# Swap by swap: a nanobody against a CoA-binding protein

The target is a CoA-binding protein from Bacteroidota.

Target sequence: MTKKTLVLGGSLKPERYSNKAIRLLSANRHPVVSIGLKPGRVGEVVIETGLPDFKDIHTVTMYLNPLNQKPYYKYVINLHPKRVIFNPGTENTEFAKKCKAGGIEVVEHCTLVMLDSGIF

Starting nanobody, numbered sequentially along the chain: EVQLVESGGGVVQPGRSLRLSCAASGFTFSYYGMHWVRQAPGKGLEWIGNIDSDGNTEYNPSLKSLVTISRDDSTNTLYLQMNSLRAEDTAIYYCARQDPTPDGTIHLYWGKGTLVTVSS

This is the structural model for those sequences.
């Protein structure tokens, strides 16, 4: 089952975990979209800015620190994903409560590990 | 195309009240925080206040008792209510959309502005 994934906090820098996540998700044949600070490409994936009107997002994987997540709360919830994955260092109790209230599963786990272990 | 169009400006007598409107189009208005900013002749920009996507407001302390910001997401309209107008309130009034950034910097998309002249 492919899981269209928004990488929120995508980076053009290959050493960043969000860049690695874009590449590994694509290698596992998941459709990937991304929002990041600097627009550009990671393979076939375009990193966009702002709040693009993405459709059919199954998973949002979080790479923003908690304070920088606040402007994205309403946007992410209104994408109606099945789940939000909070990668290490991005855990946010306030946002997690809002997600759960909206029927969105909250996962606190490393996306790269989930992909490598087959539990993504 | 993203558009922000202010209206309701004009000449008004001191002591009166005035409500400015900002009509938004080309984006999902309800996702964005919005600002009002003004620029008096020969002066720099002065921030008036903001309203986030949940309707919470924050004001410039020097203006707090004189202004009210509100929004109507059903009509994509931002409002600025100004009371007890003074000659020093003469300015071009801009609405602005706050574009979220992953690093938390404030980035504004500006409207065209509307002139308010407070004169006897």
């Amino acid at each position: 089952m492919t899981k269209k994934t928004l990488v929120l906090g995508g980076s053009l820098k290959p050493e960043r975990y969000s860049n690695k996540a874009i590449r590994l998700l694509s290698a596992n044949r998941h459709p990937v979209v991304s929002i990041g600070l600097k627009p550009g490409r990671v393979g076939e994936v375009v990193i966009e800015t702002g709040l693009p009107d993405f459709k059919d997002i199954h998973t949002v994987t979080m790479y923003l620190n908690p304070l920088n997540q606040k402007p994205y709360y309403k946007y992410v919830i209104n994408l109606h994903p099945k789940r939000v994955i909070f990668n290490p260092g991005t855990e946010n109790t306030e946002f997690a409560k809002k997600c759960k209230a909206g029927g969105i599963e909250v996962v606190e786990h490393c996306t790269l590990v989930m992909l490598d272990s087959g539990i993504f | 195309e993203v558009q922000l169009v202010e209206s309701g400006g004009g000449v008004v007598q001191p002591g009166r009240s005035l409500r400015l409107s900002c009509a938004a189009s080309g984006f999902t208005f309800s996702y964005y925080g919005m600002h009002w900013v003004r620029q008096a002749p020969g002066k720099g920009l002065e921030w008036i206040g903001n309203i986030d996507s949940d309707g919470n407001t924050e004001y410039n302390p020097s203006l707090k008792s004189l202004v009210t910001i509100s929004r109507d997401d059903s009509t994509n309209t931002l409002y600025l209510q100004m009371n007890s107008l003074r000659a020093e309130d003469t300015a071009i009034y801009y609405c602005a959309r706050q574009d979220p950034t992953p690093d938390g910097t404030i980035h504004l998309y500006w409207g065209k502005g509307t002139l308010v002249t407070v004169s006897s």

All structures and outcomes here are computed predictions, not laboratory measurements.

## Step 1: Y32G

Problem: What happens when Y32G strips a side chain from the binder's CDR1 loop?

Solution: The swap is expected to reduce affinity. Y32 rests against target L51, and with glycine the binder has no reliable predicted placement. Losing a ring that covers a greasy leucine is a likely cause, and glycine may also loosen the loop. The starting design remains the running best.

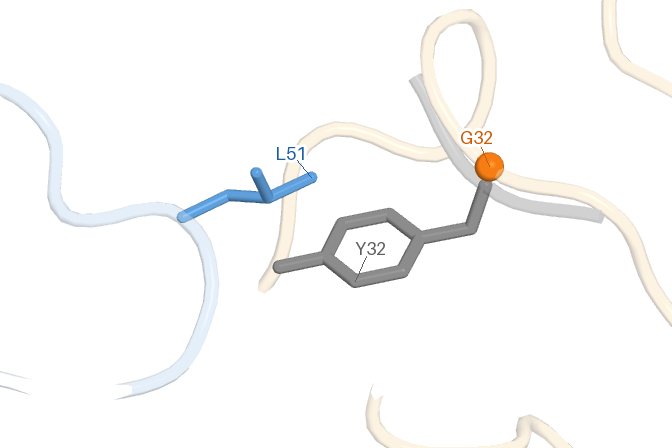
Y32G laid onto the earlier design's pose, with the old side chain in gray, the new residue in orange and target L51 in blue. Throughout, dashed lines are the polar contacts of just the one model drawn; a bond that most other predictions lack is treated as absent in the text.

## Step 2: S30K

Problem: How does the binder fare with a positive charge added to CDR1 by S30K?

Solution: Lower affinity is expected. The backbone of S30 hydrogen-bonds to target K74, whereas the lysine variant cannot be placed with confidence. A backbone bond needs no particular side chain, so the trouble may be repulsion between the two lysines. S30 stays.

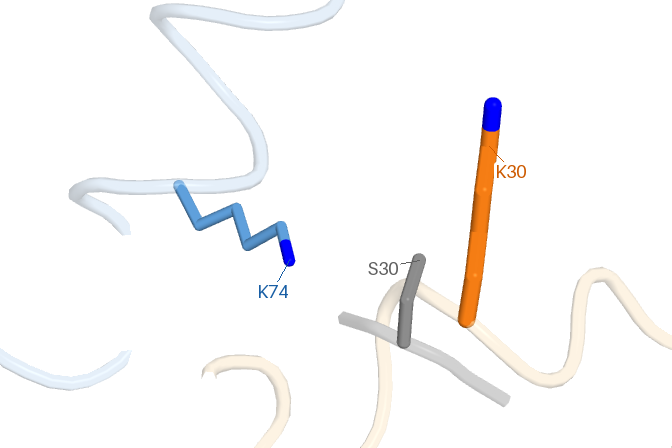
S30K, shown with target K74.

## Step 3: Y31S

Problem: Y31S keeps a hydroxyl in CDR1 but drops the ring. What follows?

Solution: This is expected to reduce affinity. Y31 lies against target Y75 and N78, on a helix, and with serine the modelled complex becomes uncertain. Serine is probably too small to cover that surface, and the swap is discarded.

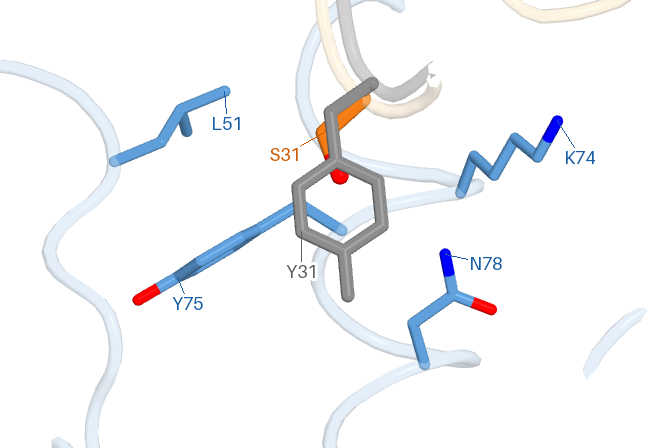
Y31S, with target L51, K74, Y75 and N78.

## Step 4: T101I

Problem: In CDR3, what comes of trading a small polar residue for a hydrophobic one with T101I?

Solution: Affinity is expected to fall, so T101 stays. The threonine only grazes target Y72, yet the isoleucine variant has no dependable predicted pose. So faint a contact does not explain the result; threonine may matter for the loop's own shape.

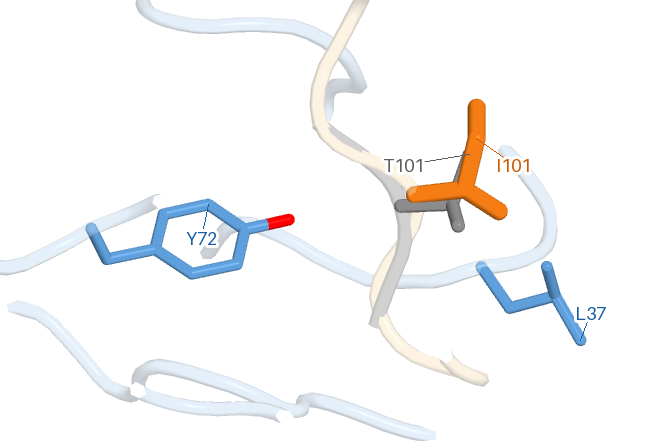
T101I, with target L37 and Y72.

## Step 5: Y32F

Problem: What if CDR1 loses only a hydroxyl, through Y32F?

Solution: The swap is expected to reduce affinity. Phenylalanine could in principle cover target L51 as Y32 does, but no convincing arrangement of the complex emerges. Since glycine and phenylalanine both fall short, the position seems to need tyrosine's polar tip, and a ring alone is not enough. Y32 is retained.

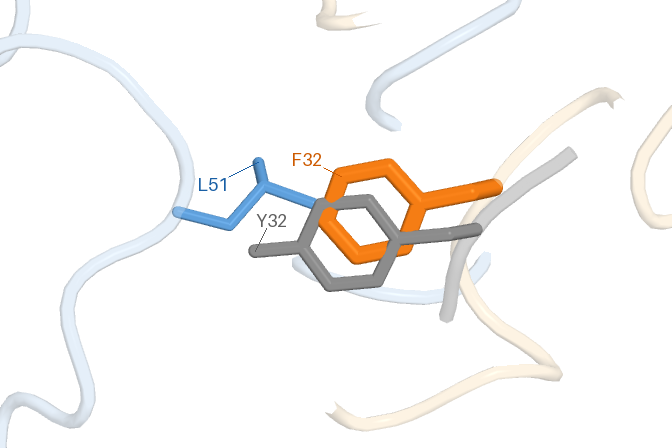
Y32F, shown with target L51.

## Step 6: D103L

Problem: D103L replaces a CDR3 acid with a hydrophobic side chain. Which way does the prediction move?

Solution: Toward reduced affinity. D103 leans on target L37, which makes leucine look like a natural partner, but the variant's position on the target is unresolved. That contact does not account for the loss. Perhaps aspartate supports the turn of the loop, as it often does. D103 stays.

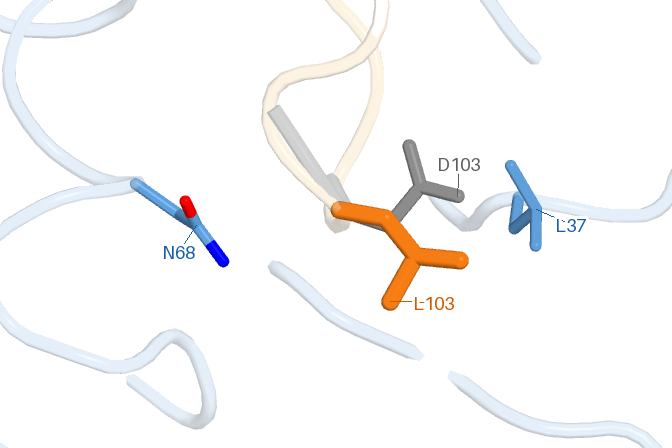
D103L, with target L37 and N68.

## Step 7: S30E

Problem: What does a negative charge do in CDR1, with S30E?

Solution: Expected affinity is about the same. The backbone hydrogen bond from S30 to target K74 gives way to E30 lying against K74 and hydrogen-bonding to target N78, while binder Y31 picks up target L51. An acid is tolerated where lysine is not, which fits a positively charged neighbour, but the new contacts bring no net gain. The running best keeps S30.

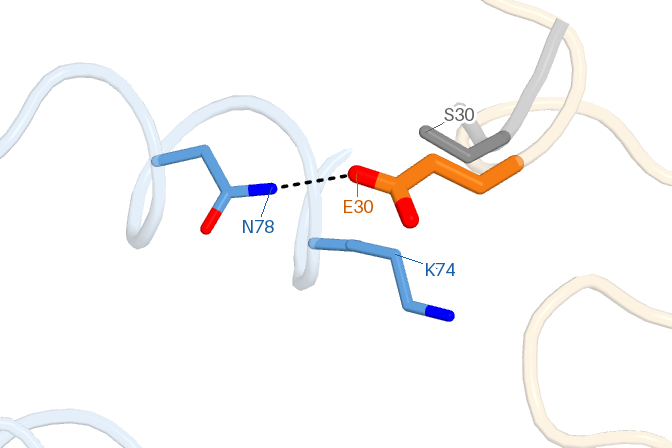
S30E, with target K74 and N78.

## Step 8: D103F

Problem: How does CDR3 respond to an aromatic ring, introduced by D103F?

Solution: The ring is expected to reduce affinity. Where D103 meets target L37, the phenylalanine variant gives no trustworthy pose to inspect. Two different hydrophobic residues now fare worse here, suggesting that aspartate's charge or small size matters more than a greasy match to the target. The starting design is still the running best.

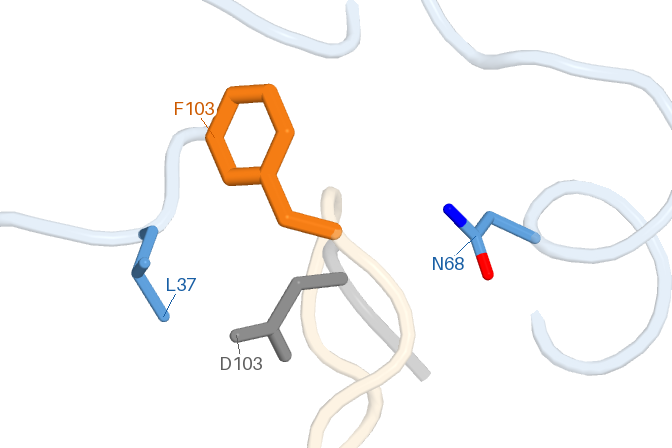
D103F, with target L37 and N68.

## Step 9: G33Y

Problem: G33Y puts a large side chain where CDR1 has none. What is the effect?

Solution: The swap is expected to enhance affinity greatly. G33 makes no lasting contact with the target, whereas Y33 sits against target P71. Aromatic faces pair well with proline rings, so tyrosine plausibly fills unused space.

Other contacts appear too: binder Y31 reaches target L51, binder S53 presses against target K74, and binder D54 forms a salt bridge with target K98. The benefit may therefore include better seating of the whole interface. Y33 enters the running best.

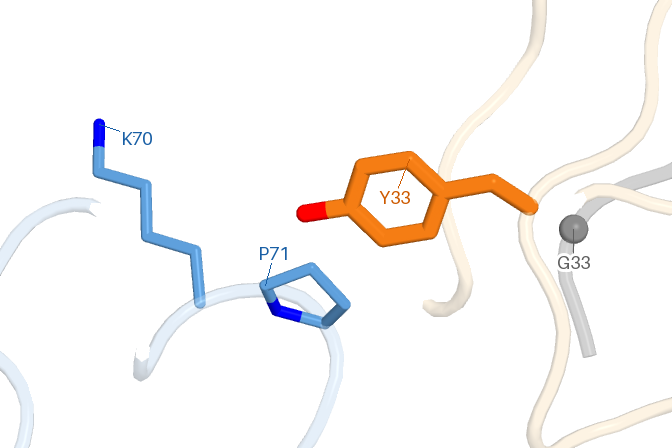
G33Y, with target K70 and P71.

## Step 10: Y31D

Problem: With Y33 in place, what happens when Y31D turns a nearby CDR1 tyrosine into an acid?

Solution: A reduction in affinity is expected. Y31 spreads across target L51, K74, Y75 and N78. D31 still touches Y75 and hydrogen-bonds to N78, but loses L51 and K74. As with serine, a short polar side chain seems a poor substitute for a broad ring, so Y31 stays.

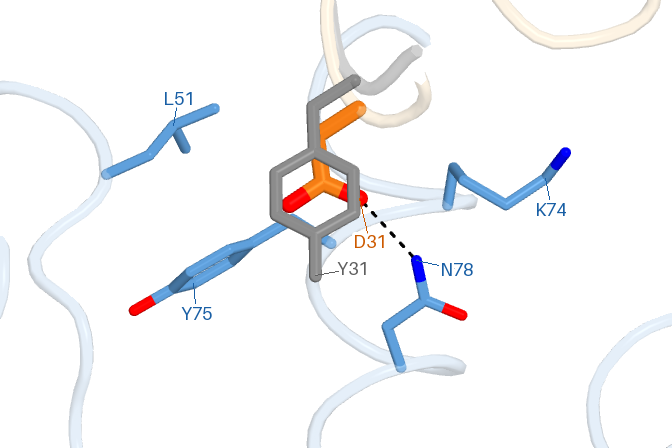
Y31D, with target L51, K74, Y75 and N78.

## Step 11: I106L

Problem: I106L moves the branch point of a CDR3 side chain. Does the prediction change?

Solution: Yes, the swap is expected to enhance affinity. Neither isoleucine nor leucine is in steady touch with the target, so contacts offer no explanation. Leucine, less crowded near the backbone, may help the loop adopt a suitable shape. The running best now carries G33Y and I106L.

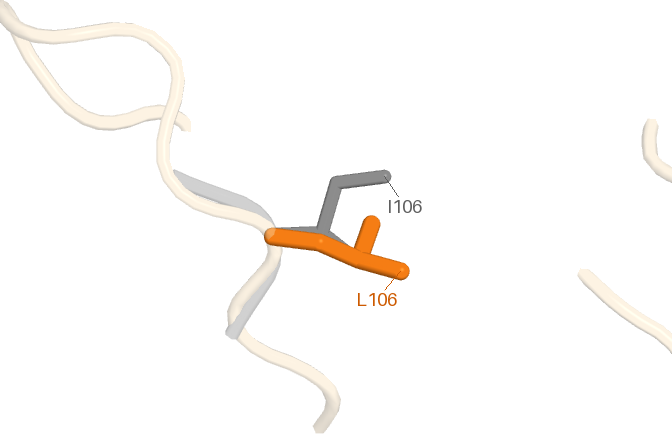
I106L, with no target residue close enough to be drawn.

## Step 12: Y33G

Problem: Now that L106 is present, what does returning this CDR1 position to glycine with Y33G do?

Solution: It is expected to reduce affinity sharply. The ring that covers target P71 is gone, and the binder can no longer be placed reliably. L106 evidently does not make up for its absence, and Y33 is kept.

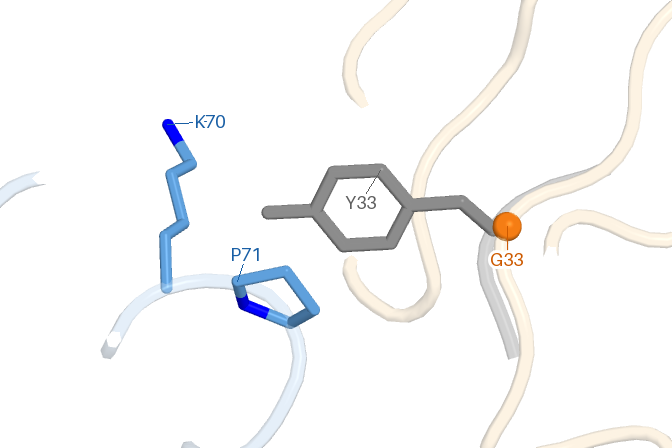
Y33G, with target K70 and P71.

## Step 13: S53T

Problem: In CDR2, S53T adds a methyl group. How does the design fare?

Solution: Enhanced affinity is expected. Like serine, T53 lies against target K74 and hydrogen-bonds to it through the backbone. The unchanged contacts leave the reason open, though the methyl may fit more snugly along the lysine's carbon chain or steady the loop. T53 joins Y33 and L106 in the running best.

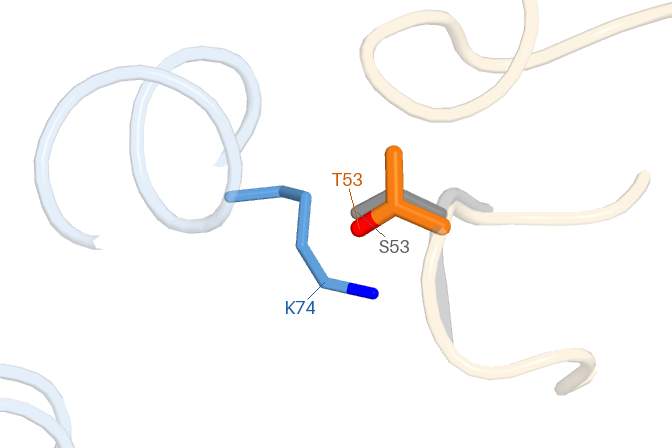
S53T, shown with target K74.

## Step 14: Q98Y

Problem: What results from placing a tyrosine near the start of CDR3 with Q98Y?

Solution: This swap is expected to reduce affinity greatly. Binder Q98 just brushes target P71, and Y98 makes fuller contact with it, so the added contact alone would be a misleading guide. Binder Y33 already uses that proline, and a second ring might crowd it or displace CDR3. Q98 stays.

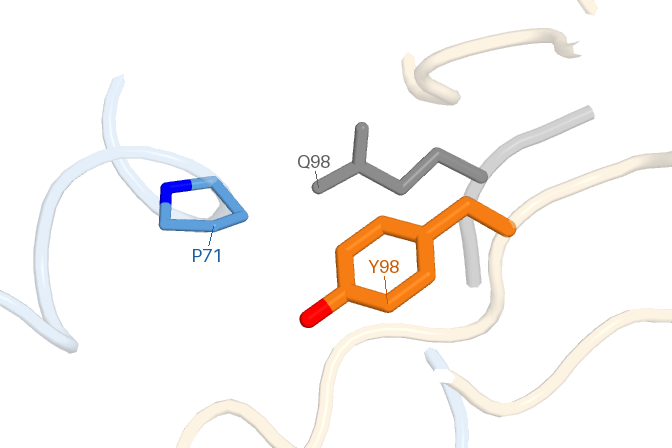
Q98Y, shown with target P71.

## Step 15: P100Y

Problem: P100Y exchanges a CDR3 proline for a larger, aromatic residue. What does that do?

Solution: Expected affinity drops steeply. P100 nestles among target L51, P71 and Y72, while the tyrosine variant finds no well-defined pose. Proline probably supplies both a compact hydrophobic fit and a stiff backbone, and tyrosine would give up both. The running best is unchanged.

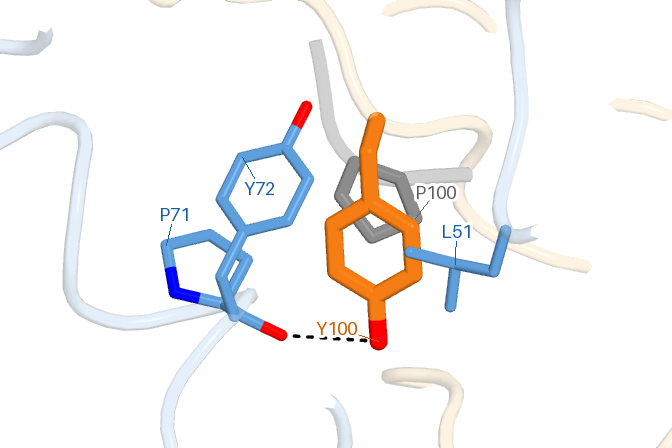
P100Y, with target L51, P71 and Y72.

## Step 16: Y33R

Problem: How does a long, positively charged side chain serve in CDR1, with Y33R?

Solution: Arginine is expected to reduce affinity by a large margin. Y33 covers target P71, but R33 holds no consistent contact with the target. Together with the glycine result, this suggests a need for a ring that bulk alone cannot meet. Repulsion from nearby target K70 may add to the cost. Y33 remains.

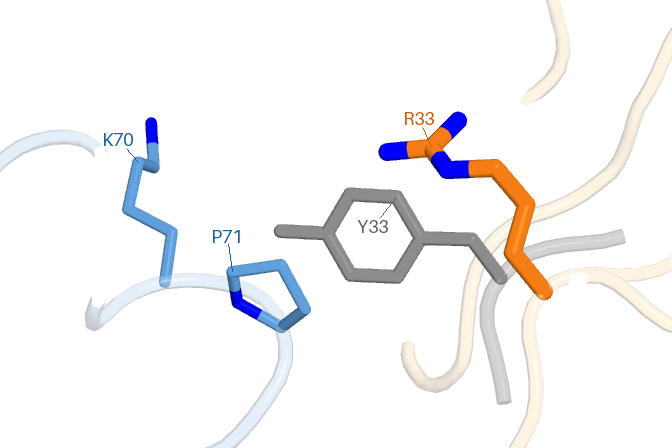
Y33R, with target K70 and P71.

## The final design

The overall best carries G33Y, S53T and I106L. Its interface is predicted with confidence, and together the swaps are expected to enhance affinity greatly over the start.

Final sequence: EVQLVESGGGVVQPGRSLRLSCAASGFTFSYYYMHWVRQAPGKGLEWIGNIDTDGNTEYNPSLKSLVTISRDDSTNTLYLQMNSLRAEDTAIYYCARQDPTPDGTLHLYWGKGTLVTVSS

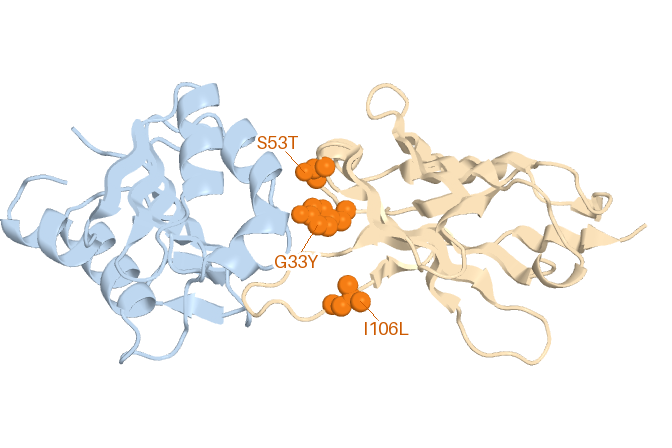
The whole final complex, with the target in pale blue, the binder in pale orange and the side chains from G33Y, S53T and I106L as orange spheres.

## What this target wants from a binder

The predictions favor a row of tyrosines in CDR1: Y31 against target K74, Y75 and N78, Y32 against target L51, and Y33 against target P71. Adding Y33 brings the largest predicted gain, and at position 32 even phenylalanine falls short.

In CDR2, they favor threonine over serine at position 53, beside target K74. Binder D54 supplies an acid for target K98, although no swap tests it.

In CDR3, they favor compact P100 among target L51, P71 and Y72, and aspartate at position 103 beside target L37. Binder P102, also untested, touches target G36, L37 and L64 and makes a backbone hydrogen bond to target N68. Away from the contacts, leucine is preferred to isoleucine at binder position 106.

On the binder, the predictions argue against shrinking the CDR1 tyrosines, placing a positive charge at 30 or 33, putting tyrosine at 98 or 100, and making 101 or 103 hydrophobic. Extra contact does not by itself raise predicted affinity: a ring against target P71 is favored from binder position 33, but a second one from position 98 is strongly disfavored.